The target is a GNAT superfamily N-acetyltransferase from Brevundimonas.

Target sequence: MTETTPAPFPAAGKPLERRGLSRLRLRLRPAAEADLPFLRALYGTTRSSEVAAAGWPPVLAEAFLVSQFDLQHRHFVGERLATDFWIIEQAGVDVGRLYLNRSSSTWRVIDLALLPEAQGRGLGGALLRIVQAEARAHGADALDLHVLKTNRRAAALYGRLGFVLTAEESASHDRMIWPIS

Starting antibody Fv, with its heavy (HC) and light (LC) chains each numbered sequentially: VH: QVQLVQSGAEVKKPGASVKVSCKASGYTFNYYFLSWVRQAPGQGIEWMGWILPSKGTANYAQKVQGRVTMTTDRSTSTAYMDLRSLRSDDTAVYYCARGGVDDYPHGADYTGMAVWGQGTTVTVSS VL: DVVMTQSPLSLPVTLGQPASISCRSSQSLVFGSFGTALNWFQQRPGQSPRRLIYKASNRDSGVPDRFSGSGSGTDFTLKISRVEAEDVGFYYCMQDKYYTSTFGGGTKVEIK

Co-folded model of the target and the binder:
């Protein structure tokens, strides 16, 4: 096989507890292929300024970001079993994504991203607290995540939520863990 | 497992054209930039350009701009580099290379030229 | 245009001794959240290039731990802690931050 189509988004797992979500006017809905234009745009909001700052002409920058999103997407949907791919809605408007793996005794936030206009309002922290509470209620041993080495703001947020840095590293990311005792 | 297999050696006269192929296997061809470089005898490595198969977008080094065309055939996962108006200083080994590394947990990354073809020797002489 | 300058151009080494190759970029290779866009390649006689190091300091799979990369911004170093006979060949740095890729001029490593 010389080319493969990426796997479709899997069926969504059990929803997270809705009470905390409703207070923030948040809804998590299953991602579908129709959401790919939104997700690609969301990816661009986090990374396009860095590519532009490196002096890439717009057409080439677009090709680069499409390539990077498509590779990331293929990787994420290539993992299976209990991975939940959620679109974050606030007041009926798509504002981000939450990808959560609940398939082992350590749950993993694979990605949490918000549009710029939804940032800086505590939504990321509030969503993570809901995931932490859900993980504890389901008897998980820990919740972990990976954060870009350059994303000091996200790392600081995770530290305030009780995540601690581990010795595990990759070229671009640090692993942080929140143990549940 | 990831492989890039290039077409065989070519001998050309000045003014002719050459088209080198690079057949990819073991990965999702459309998503990765594929770069072309060359190396003249006894010389260093010179970047010629890249192409993204999913969009057909190509970018060429200034030195070869106007003489080179990079294309792909997605149905066969094959990239092509066509160099026209050949000169004796185009004598080189031509390589295709794919970027990327598995930067677990966020998947493959663009980082340059992780996998290389075996090279195609092009000799331009009268 | 980004200029990549390697030194030395020729590096005669004694087996078992350390070796060090420098690469300097005319512009910063820090590429935001994509990391530091500096790569090192080895080319043994008669072979295709092989990537050793990506993102300045990360060894590719299967690369011996005697190879290490370091540096930041504009100045980078490839070190071989104990040179072996199989390490003979050319070494190139390459940047891929900008929309063109740029190789250094190369460093020939040979046994004294």
């Amino acid at each position: 096989m010389t080319e493969t189509t990426p796997a479709p988004f899997p069926a969504a797992g059990k929803p997270l507890e809705r009470r905390g979500l409703s207070r923030l006017r948040l809804r998590l809905r299953p991602a579908a292929e129709a959401d790919l234009p939104f997700l690609r745009a969301l990816y661009g909001t986090t990374r396009s300024s860095e590519v532009a700052a490196a002096g890439w002409p717009p057409v080439l920058a677009e090709a680069f970001l499409v390539s990077q999103f498509d590779l990331q997407h293929r990787h994420f949907v290539g993992e299976r079993l209990a991975t939940d791919f959620w679109i974050i809605e606030q007041a009926g408007v798509d504002v981000g994504r939450l990808y959560l793996n609940r398939s082992s005794s350590t749950w993993r936030v694979i990605d949490l991203a918000l549009l710029p206009e939804a940032q800086g309002r505590g939504l990321g922290g509030a969503l993570l607290r809901i995931v932490q509470a859900e993980a504890r209620a389901h008897g998980a041993d820990a919740l972990d995540l990976h954060v870009l080495k350059t994303n000091r703001r996200a790392a600081a947020l995770y530290g305030r939520l009780g995540f601690v840095l581990t010795a595990e590293e990759s070229a671009s990311h640090d692993r942080m863990i929140w143990p549940i005792s | 497992q990831v492989q890039l297999v290039q077409s065989g050696a070519e001998v050309k006269k000045p003014g002719a054209s050459v088209k080198v192929s690079c057949k990819a296997s073991g990965y999702t061809f459309n998503y990765y930039f594929l770069s072309w470089v060359r190396q003249a005898p006894g010389q260093g490595i010179e970047w010629m350009g890249w192409i993204l198969p999913s969009k057909g977008t190509a970018n060429y080094a200034q030195k070869v701009q106007g003489r080179v065309t990079m294309t792909t055939d997605r149905s066969t996962s094959t990239a092509y580099m066509d160099l026209r108006s050949l000169r004796s200083d185009d004598t080189a080994v031509y390589y295709c290379a794919r970027g990327g590394v598995d930067d677990y947990p966020h998947g493959a990354d663009y980082t340059g030229m992780a996998v290389w073809g075996q090279g195609t020797t092009v000799t331009v002489s009268s | 245009d980004v200029v990549m300058t390697q030194s030395p151009l020729s590096l005669p080494v004694t087996l078992g001794q350390p070796a060090s190759i420098s690469c300097r970029s005319s512009q910063s290779l820090v590429f935001g959240s994509f990391g530091t866009a500096l790569n090192w390649f080895q080319q043994r006689p008669g072979q295709s290039p092989r990537r050793l190091i990506y993102k300045a300091s990360n060894r590719d799979s299967g690369v011996p731990d005697r190879f290490s990369g370091s540096g930041s911004g504009t100045d980078f170093t490839l070190k071989i802690s104990r040179v072996e006979a199989e390490d003979v060949g050319f070494y190139y740095c390459m940047q891929d931050k900008y929309y063109t890729s740029t190789f250094g001029g190369g460093t020939k490593v040979e046994i004294k």

All structures and all effects of sequence changes described here are computed predictions, not measurements.

The first design combines HC F33A, HC Y110R and LC F31Y. All three original rings rest on the target's Phe64, and HC Tyr110 also hydrogen-bonds through its backbone to target Gln68. (Residues without a chain label hereafter belong to the target.) The model suggests that binding loosens greatly. No reliable pose emerges, so the disruption cannot be assigned to any one substitution.

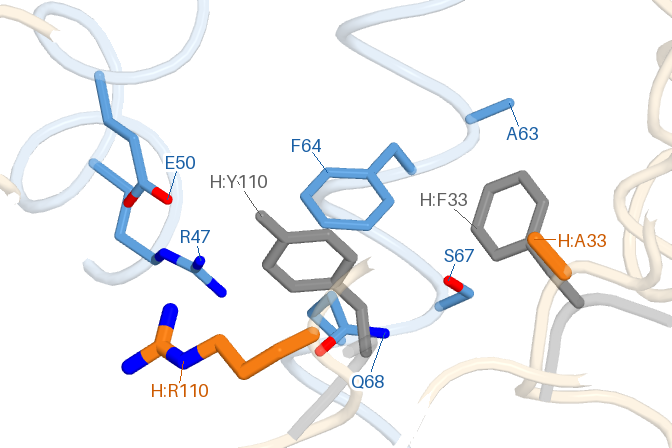
HC Y110R and F33A near Phe64, Ser67 and Gln68, with old side chains gray, new ones orange and target residues blue. These views use one predicted model apiece and draw its polar contacts as dashes; the text counts only contacts that most of the models share.

The next design carries HC Y104L, LC F34G and LC N58D. LC Phe34, in CDR-L1, lies against Arg47, Val51 and Phe64, while the other two residues only graze the target. The predicted result is much poorer binding. LC Gly34 merely brushes Ser172, and LC Ser33 loses a hydrogen bond to Glu50. Removal of the ring is the likeliest cause, though it is not isolated.

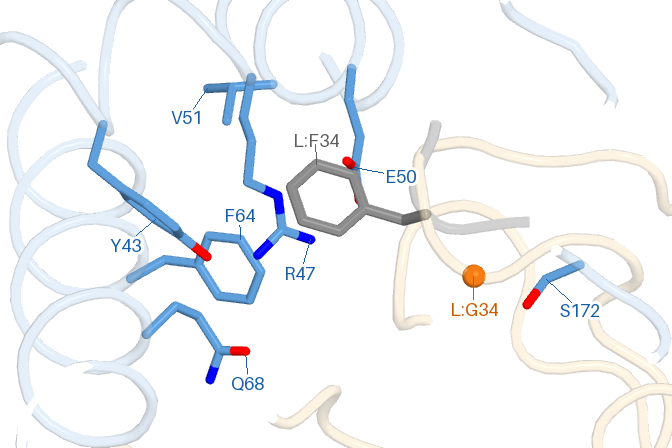
LC F34G with Arg47, Val51, Phe64 and Ser172.

HC Y31F, D109N and Y110N alter a tyrosine lying against Asp70 and Arg74, an aspartate at the edge of Gln68, and the tyrosine on Phe64 and Gln68. Should they be adopted, the target is expected to be held far more weakly. The pose is too uncertain to interpret, although loss of the HC Tyr110 ring is a plausible cause.

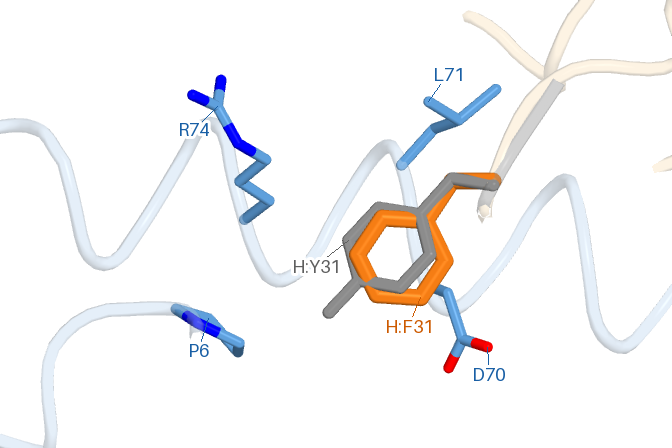
HC Y31F, overlaid on the parent's pose, with Asp70, Leu71 and Arg74.

HC P105T, HC Y110R and LC F34A replace a proline resting on His146 and two of the rings around Phe64. With these in place, predicted binding falls steeply. There is again no dependable pose, but the designs so far all disturb the aromatic cluster on Phe64, which suggests that it anchors the interface.

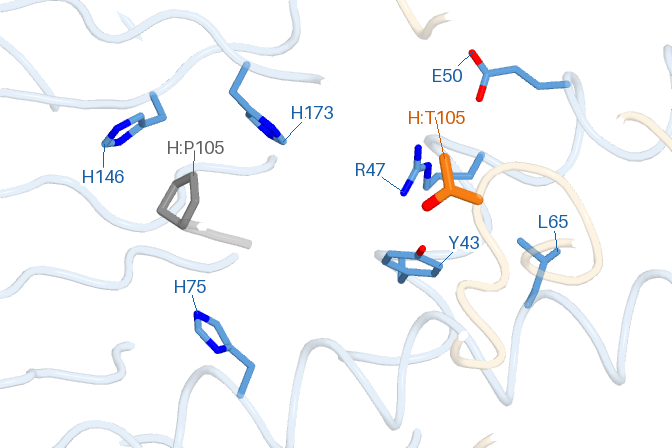
HC P105T, superimposed on the parent's pose, with His75, His146 and His173.

LC F31N alone changes the ring that covers Val51, Ala54 and Phe64. Computed affinity is sharply down. The asparagine makes only glancing contact with Glu50, and a short polar side chain probably cannot reach across this nonpolar patch.

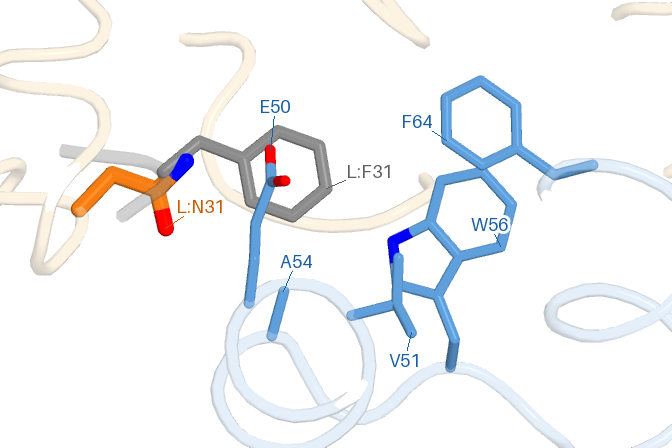
LC F31N with Glu50, Val51, Ala54 and Phe64.

HC D103Y replaces a CDR-H3 aspartate that has no stable target contact. The modeled complex indicates tighter binding than the parent's. The tyrosine settles against His75, plausibly adding buried surface without sacrificing an existing contact. This design becomes the parent.

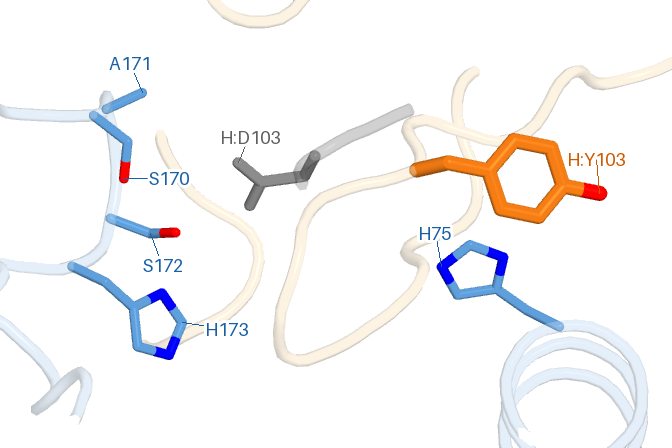
HC D103Y with His75, Ser172 and His173.

HC D109Y removes an aspartate that, in this parent, forms a salt bridge with Arg47. On balance, predicted binding is essentially unaffected. The tyrosine packs against and hydrogen-bonds to His173, but HC Tyr104 leaves that residue and CDR-L1 loses contacts with Arg47 and Val51. Gains and losses appear to cancel, and the parent is retained.

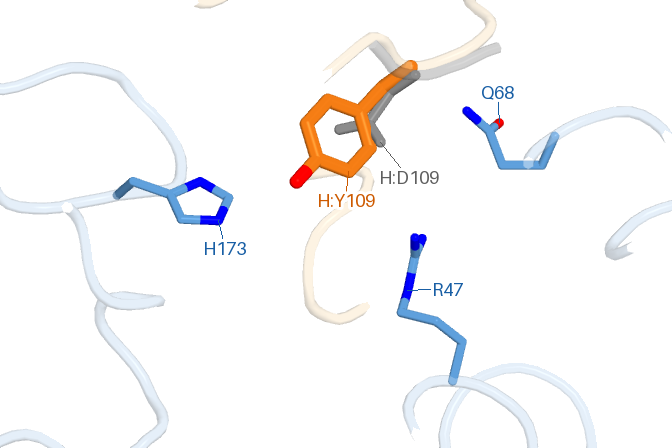
HC D109Y with Arg47, Gln68 and His173.

LC F31T returns to the ring over Val51, Ala54 and Phe64. Were it adopted, the predicted hold on the target would be much weaker. Threonine finds no lasting contact, the pose shifts, and LC Ser33 loses hydrogen bonds to Arg47 and Glu50. Like asparagine, threonine seems too short for this site.

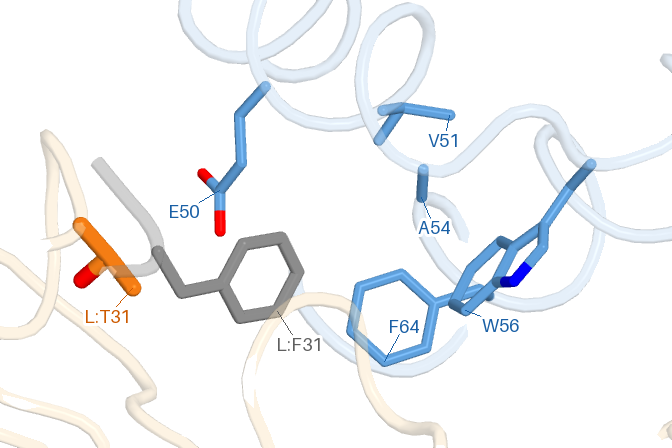
LC F31T with Val51, Ala54, Trp56 and Phe64.

HC G99A, HC D109Y and LC F31W together change a glycine with no stable contact, the aspartate paired with Arg47, and the same CDR-L1 ring. With them in place, predicted binding rises. LC Trp31 spans Glu50, Ala54, Trp56 and Phe64, and its indole hydrogen-bonds to the Glu50 backbone. HC Ala99 stays clear of the target, HC Tyr109 touches it lightly, and HC Tyr110 gains a hydrogen bond to Arg74. No substitution can be credited individually, and all three pass into the new parent.

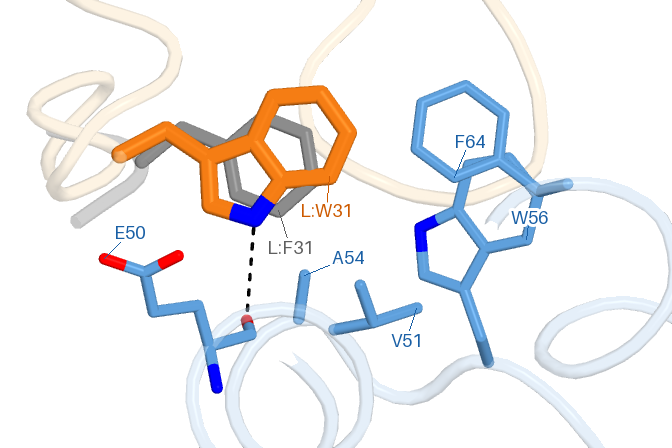
LC F31W with Glu50, Ala54, Trp56 and Phe64.

HC W50T, HC Y103N and LC F34A remove rings from Trp56, from His75, and from a broad surface including Arg47, Val51 and Phe64, respectively. Computed affinity is down. HC Asn103 still meets His75, but HC Thr50 loses touch with the target and LC Ala34 only skims Arg47. The lost packing probably explains the decline.

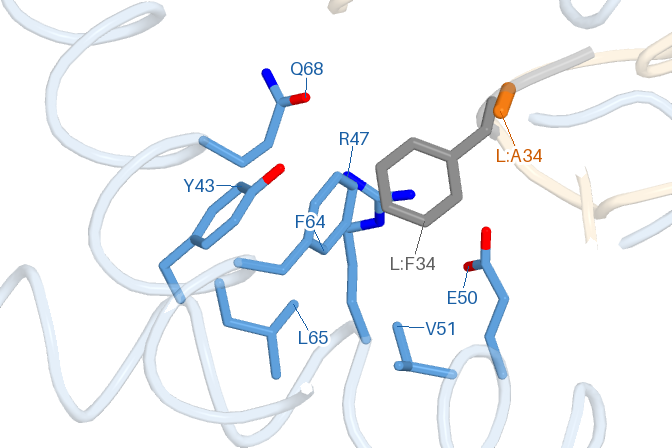
LC F34A with Arg47, Val51, Phe64 and Gln68.

HC L52A, HC P105K and LC G35K replace a leucine on Ser67, a proline now only near Arg108 and its neighbors, and a glycine grazing Ser172. The model points to looser binding. HC Lys105 reaches His146 and His173, but HC Ala52 makes little contact and LC Lys35 none that persists. LC Ser33 loses hydrogen bonds to Arg47 and Glu50, which may outweigh gains elsewhere.

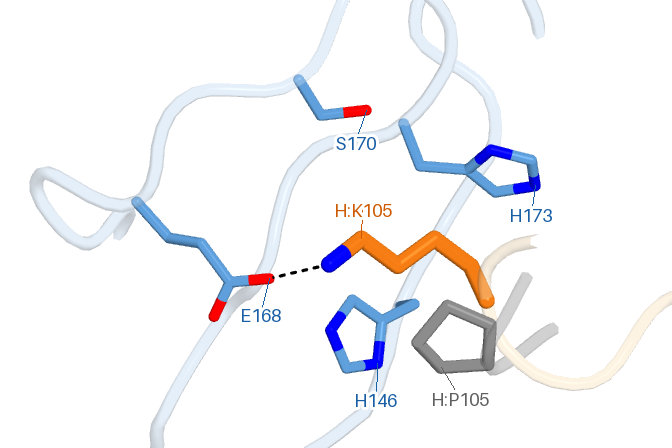
HC P105K with His146 and His173, the parent overlaid on the new pose.

HC T57V, HC Y109N and LC W31R alter a threonine on Ala63, a lightly engaged tyrosine, and the indole between Glu50 and Phe64. The net prediction is little change in binding. In a shifted pose, HC Val57 adds contact with Leu60, HC Asn109 hydrogen-bonds to Arg47, and LC Arg31 forms a salt bridge with Glu50. A long cationic side chain may thus offset the missing ring, at least in this combination. The parent stands.

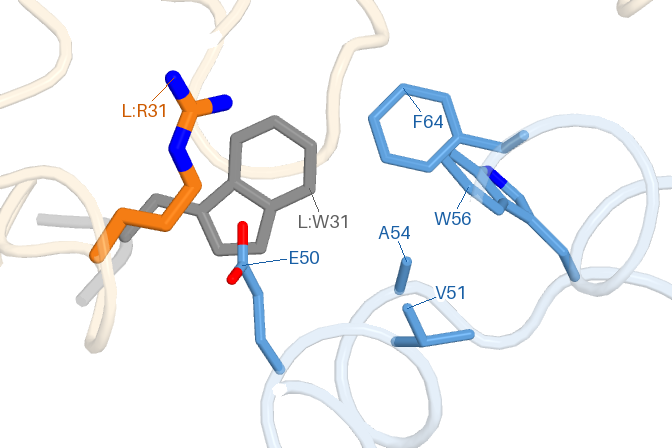
LC W31R with Glu50, Ala54, Trp56 and Phe64.

LC W31F alone reverts the tryptophan that contacts Glu50, Ala54, Trp56 and Phe64. Should it be adopted, the target is predicted to be held about equally tightly. Phenylalanine covers Val51 and Ala54 without the hydrogen bond, so the indole alone is unlikely to explain the earlier gain. The parent keeps tryptophan.

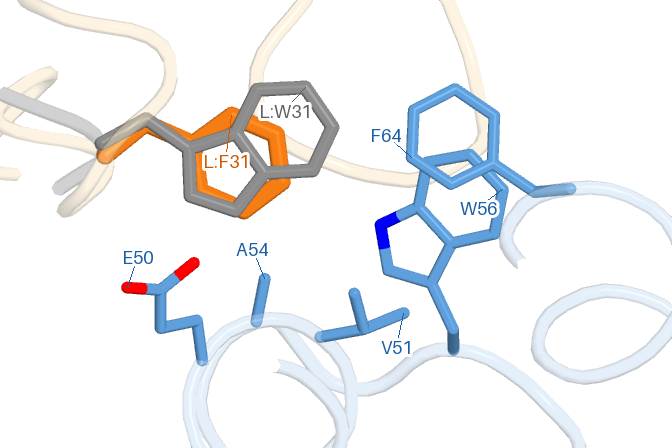
LC W31F with Glu50, Val51, Ala54 and Trp56.

HC L52F, LC F34L and LC Y99R change the leucine on Ser67, the ring between Arg47 and Phe64, and a CDR-L3 tyrosine along Gly55, Trp56, Pro57 and Leu60. With these in place, modeled binding stays level, and the parent is unchanged. LC Leu34 retains Phe64, HC Phe52 extends to Ala63 and Phe64, and LC Arg99 keeps Pro57 and Leu60. Continued nonpolar cover of Phe64 may explain the tolerance.

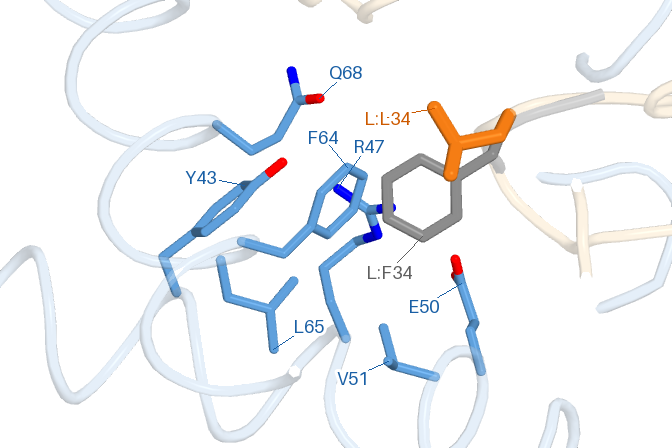
LC F34L with Arg47, Val51, Phe64 and Gln68.

HC Y31R, HC A108P and LC S33H replace a tyrosine contacting Thr4 and Arg74, an alanine on Leu71 and His75, and the serine bonded to Arg47 and Glu50. Computed affinity is flat, so none is kept. HC Pro108 adds contact with Gln72, and LC His33 still hydrogen-bonds to Glu50. HC Arg31 bonds to Thr4 but brings a like charge close to Arg74, possibly offsetting any gain.

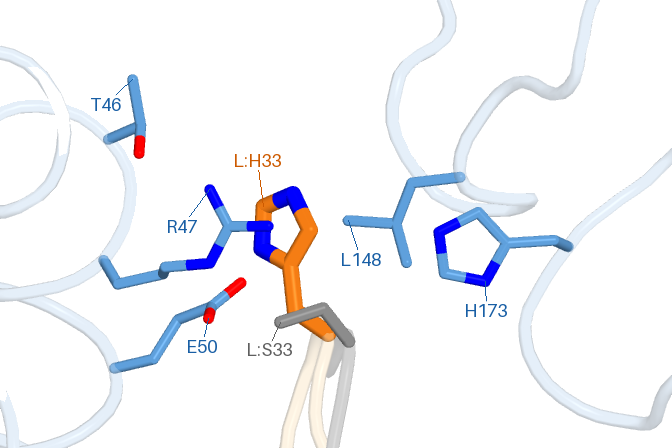
LC S33H with Arg47, Glu50 and Leu148.

HC V101Y, LC G32Y and LC Y99I alter a valine on Leu71, a glycine skirting Glu50, and the tyrosine along the Trp56 loop. The modeled complex suggests weaker binding. HC Tyr101 hydrogen-bonds to Gln68, the LC Tyr32 backbone bonds to Glu50 and Thr150, and LC Ile99 preserves the loop contacts. HC His106 loses its hydrogen bond to His173, but the contacts do not clearly explain the decline.

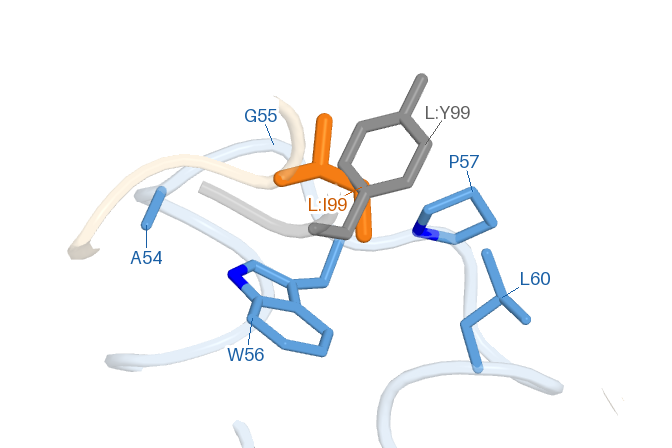
LC Y99I with Gly55, Trp56, Pro57 and Leu60.

The best design overall carries HC G99A, D103Y and D109Y with LC F31W. It has a confidently modeled interface and is predicted to bind far better than the starting antibody.

Final sequence: VH: QVQLVQSGAEVKKPGASVKVSCKASGYTFNYYFLSWVRQAPGQGIEWMGWILPSKGTANYAQKVQGRVTMTTDRSTSTAYMDLRSLRSDDTAVYYCARAGVDYYPHGAYYTGMAVWGQGTTVTVSS VL: DVVMTQSPLSLPVTLGQPASISCRSSQSLVWGSFGTALNWFQQRPGQSPRRLIYKASNRDSGVPDRFSGSGSGTDFTLKISRVEAEDVGFYYCMQDKYYTSTFGGGTKVEIK

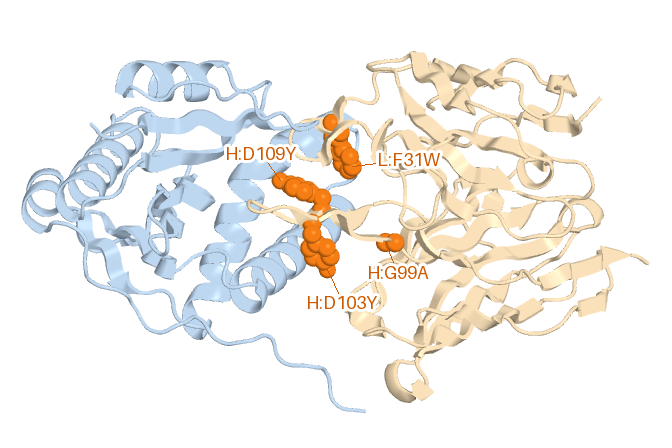
The final complex, with the target pale blue, the binder pale orange and substituted side chains as orange spheres.

The predictions favor bulky, nonpolar cover of Phe64 and the nearby Val51, Ala54 and Trp56. Phenylalanine or tryptophan suits LC position 31, while LC position 34 favors phenylalanine and tolerates leucine in combination. HC Phe33 and Tyr110 are best retained against the helix bearing Phe64 and Gln68, although they were changed only alongside other residues. Around this core, the models favor hydrogen bonding from LC position 33 to Glu50, packing from CDR-L3 along the Trp56 loop, and tyrosine at HC position 103 against His75, the only substitution to improve predicted binding alone. HC position 109 is permissive. The predictions argue against short polar residues at LC position 31, against glycine or alanine at LC position 34, and against stripping rings from the core, since added contacts elsewhere do not reliably compensate.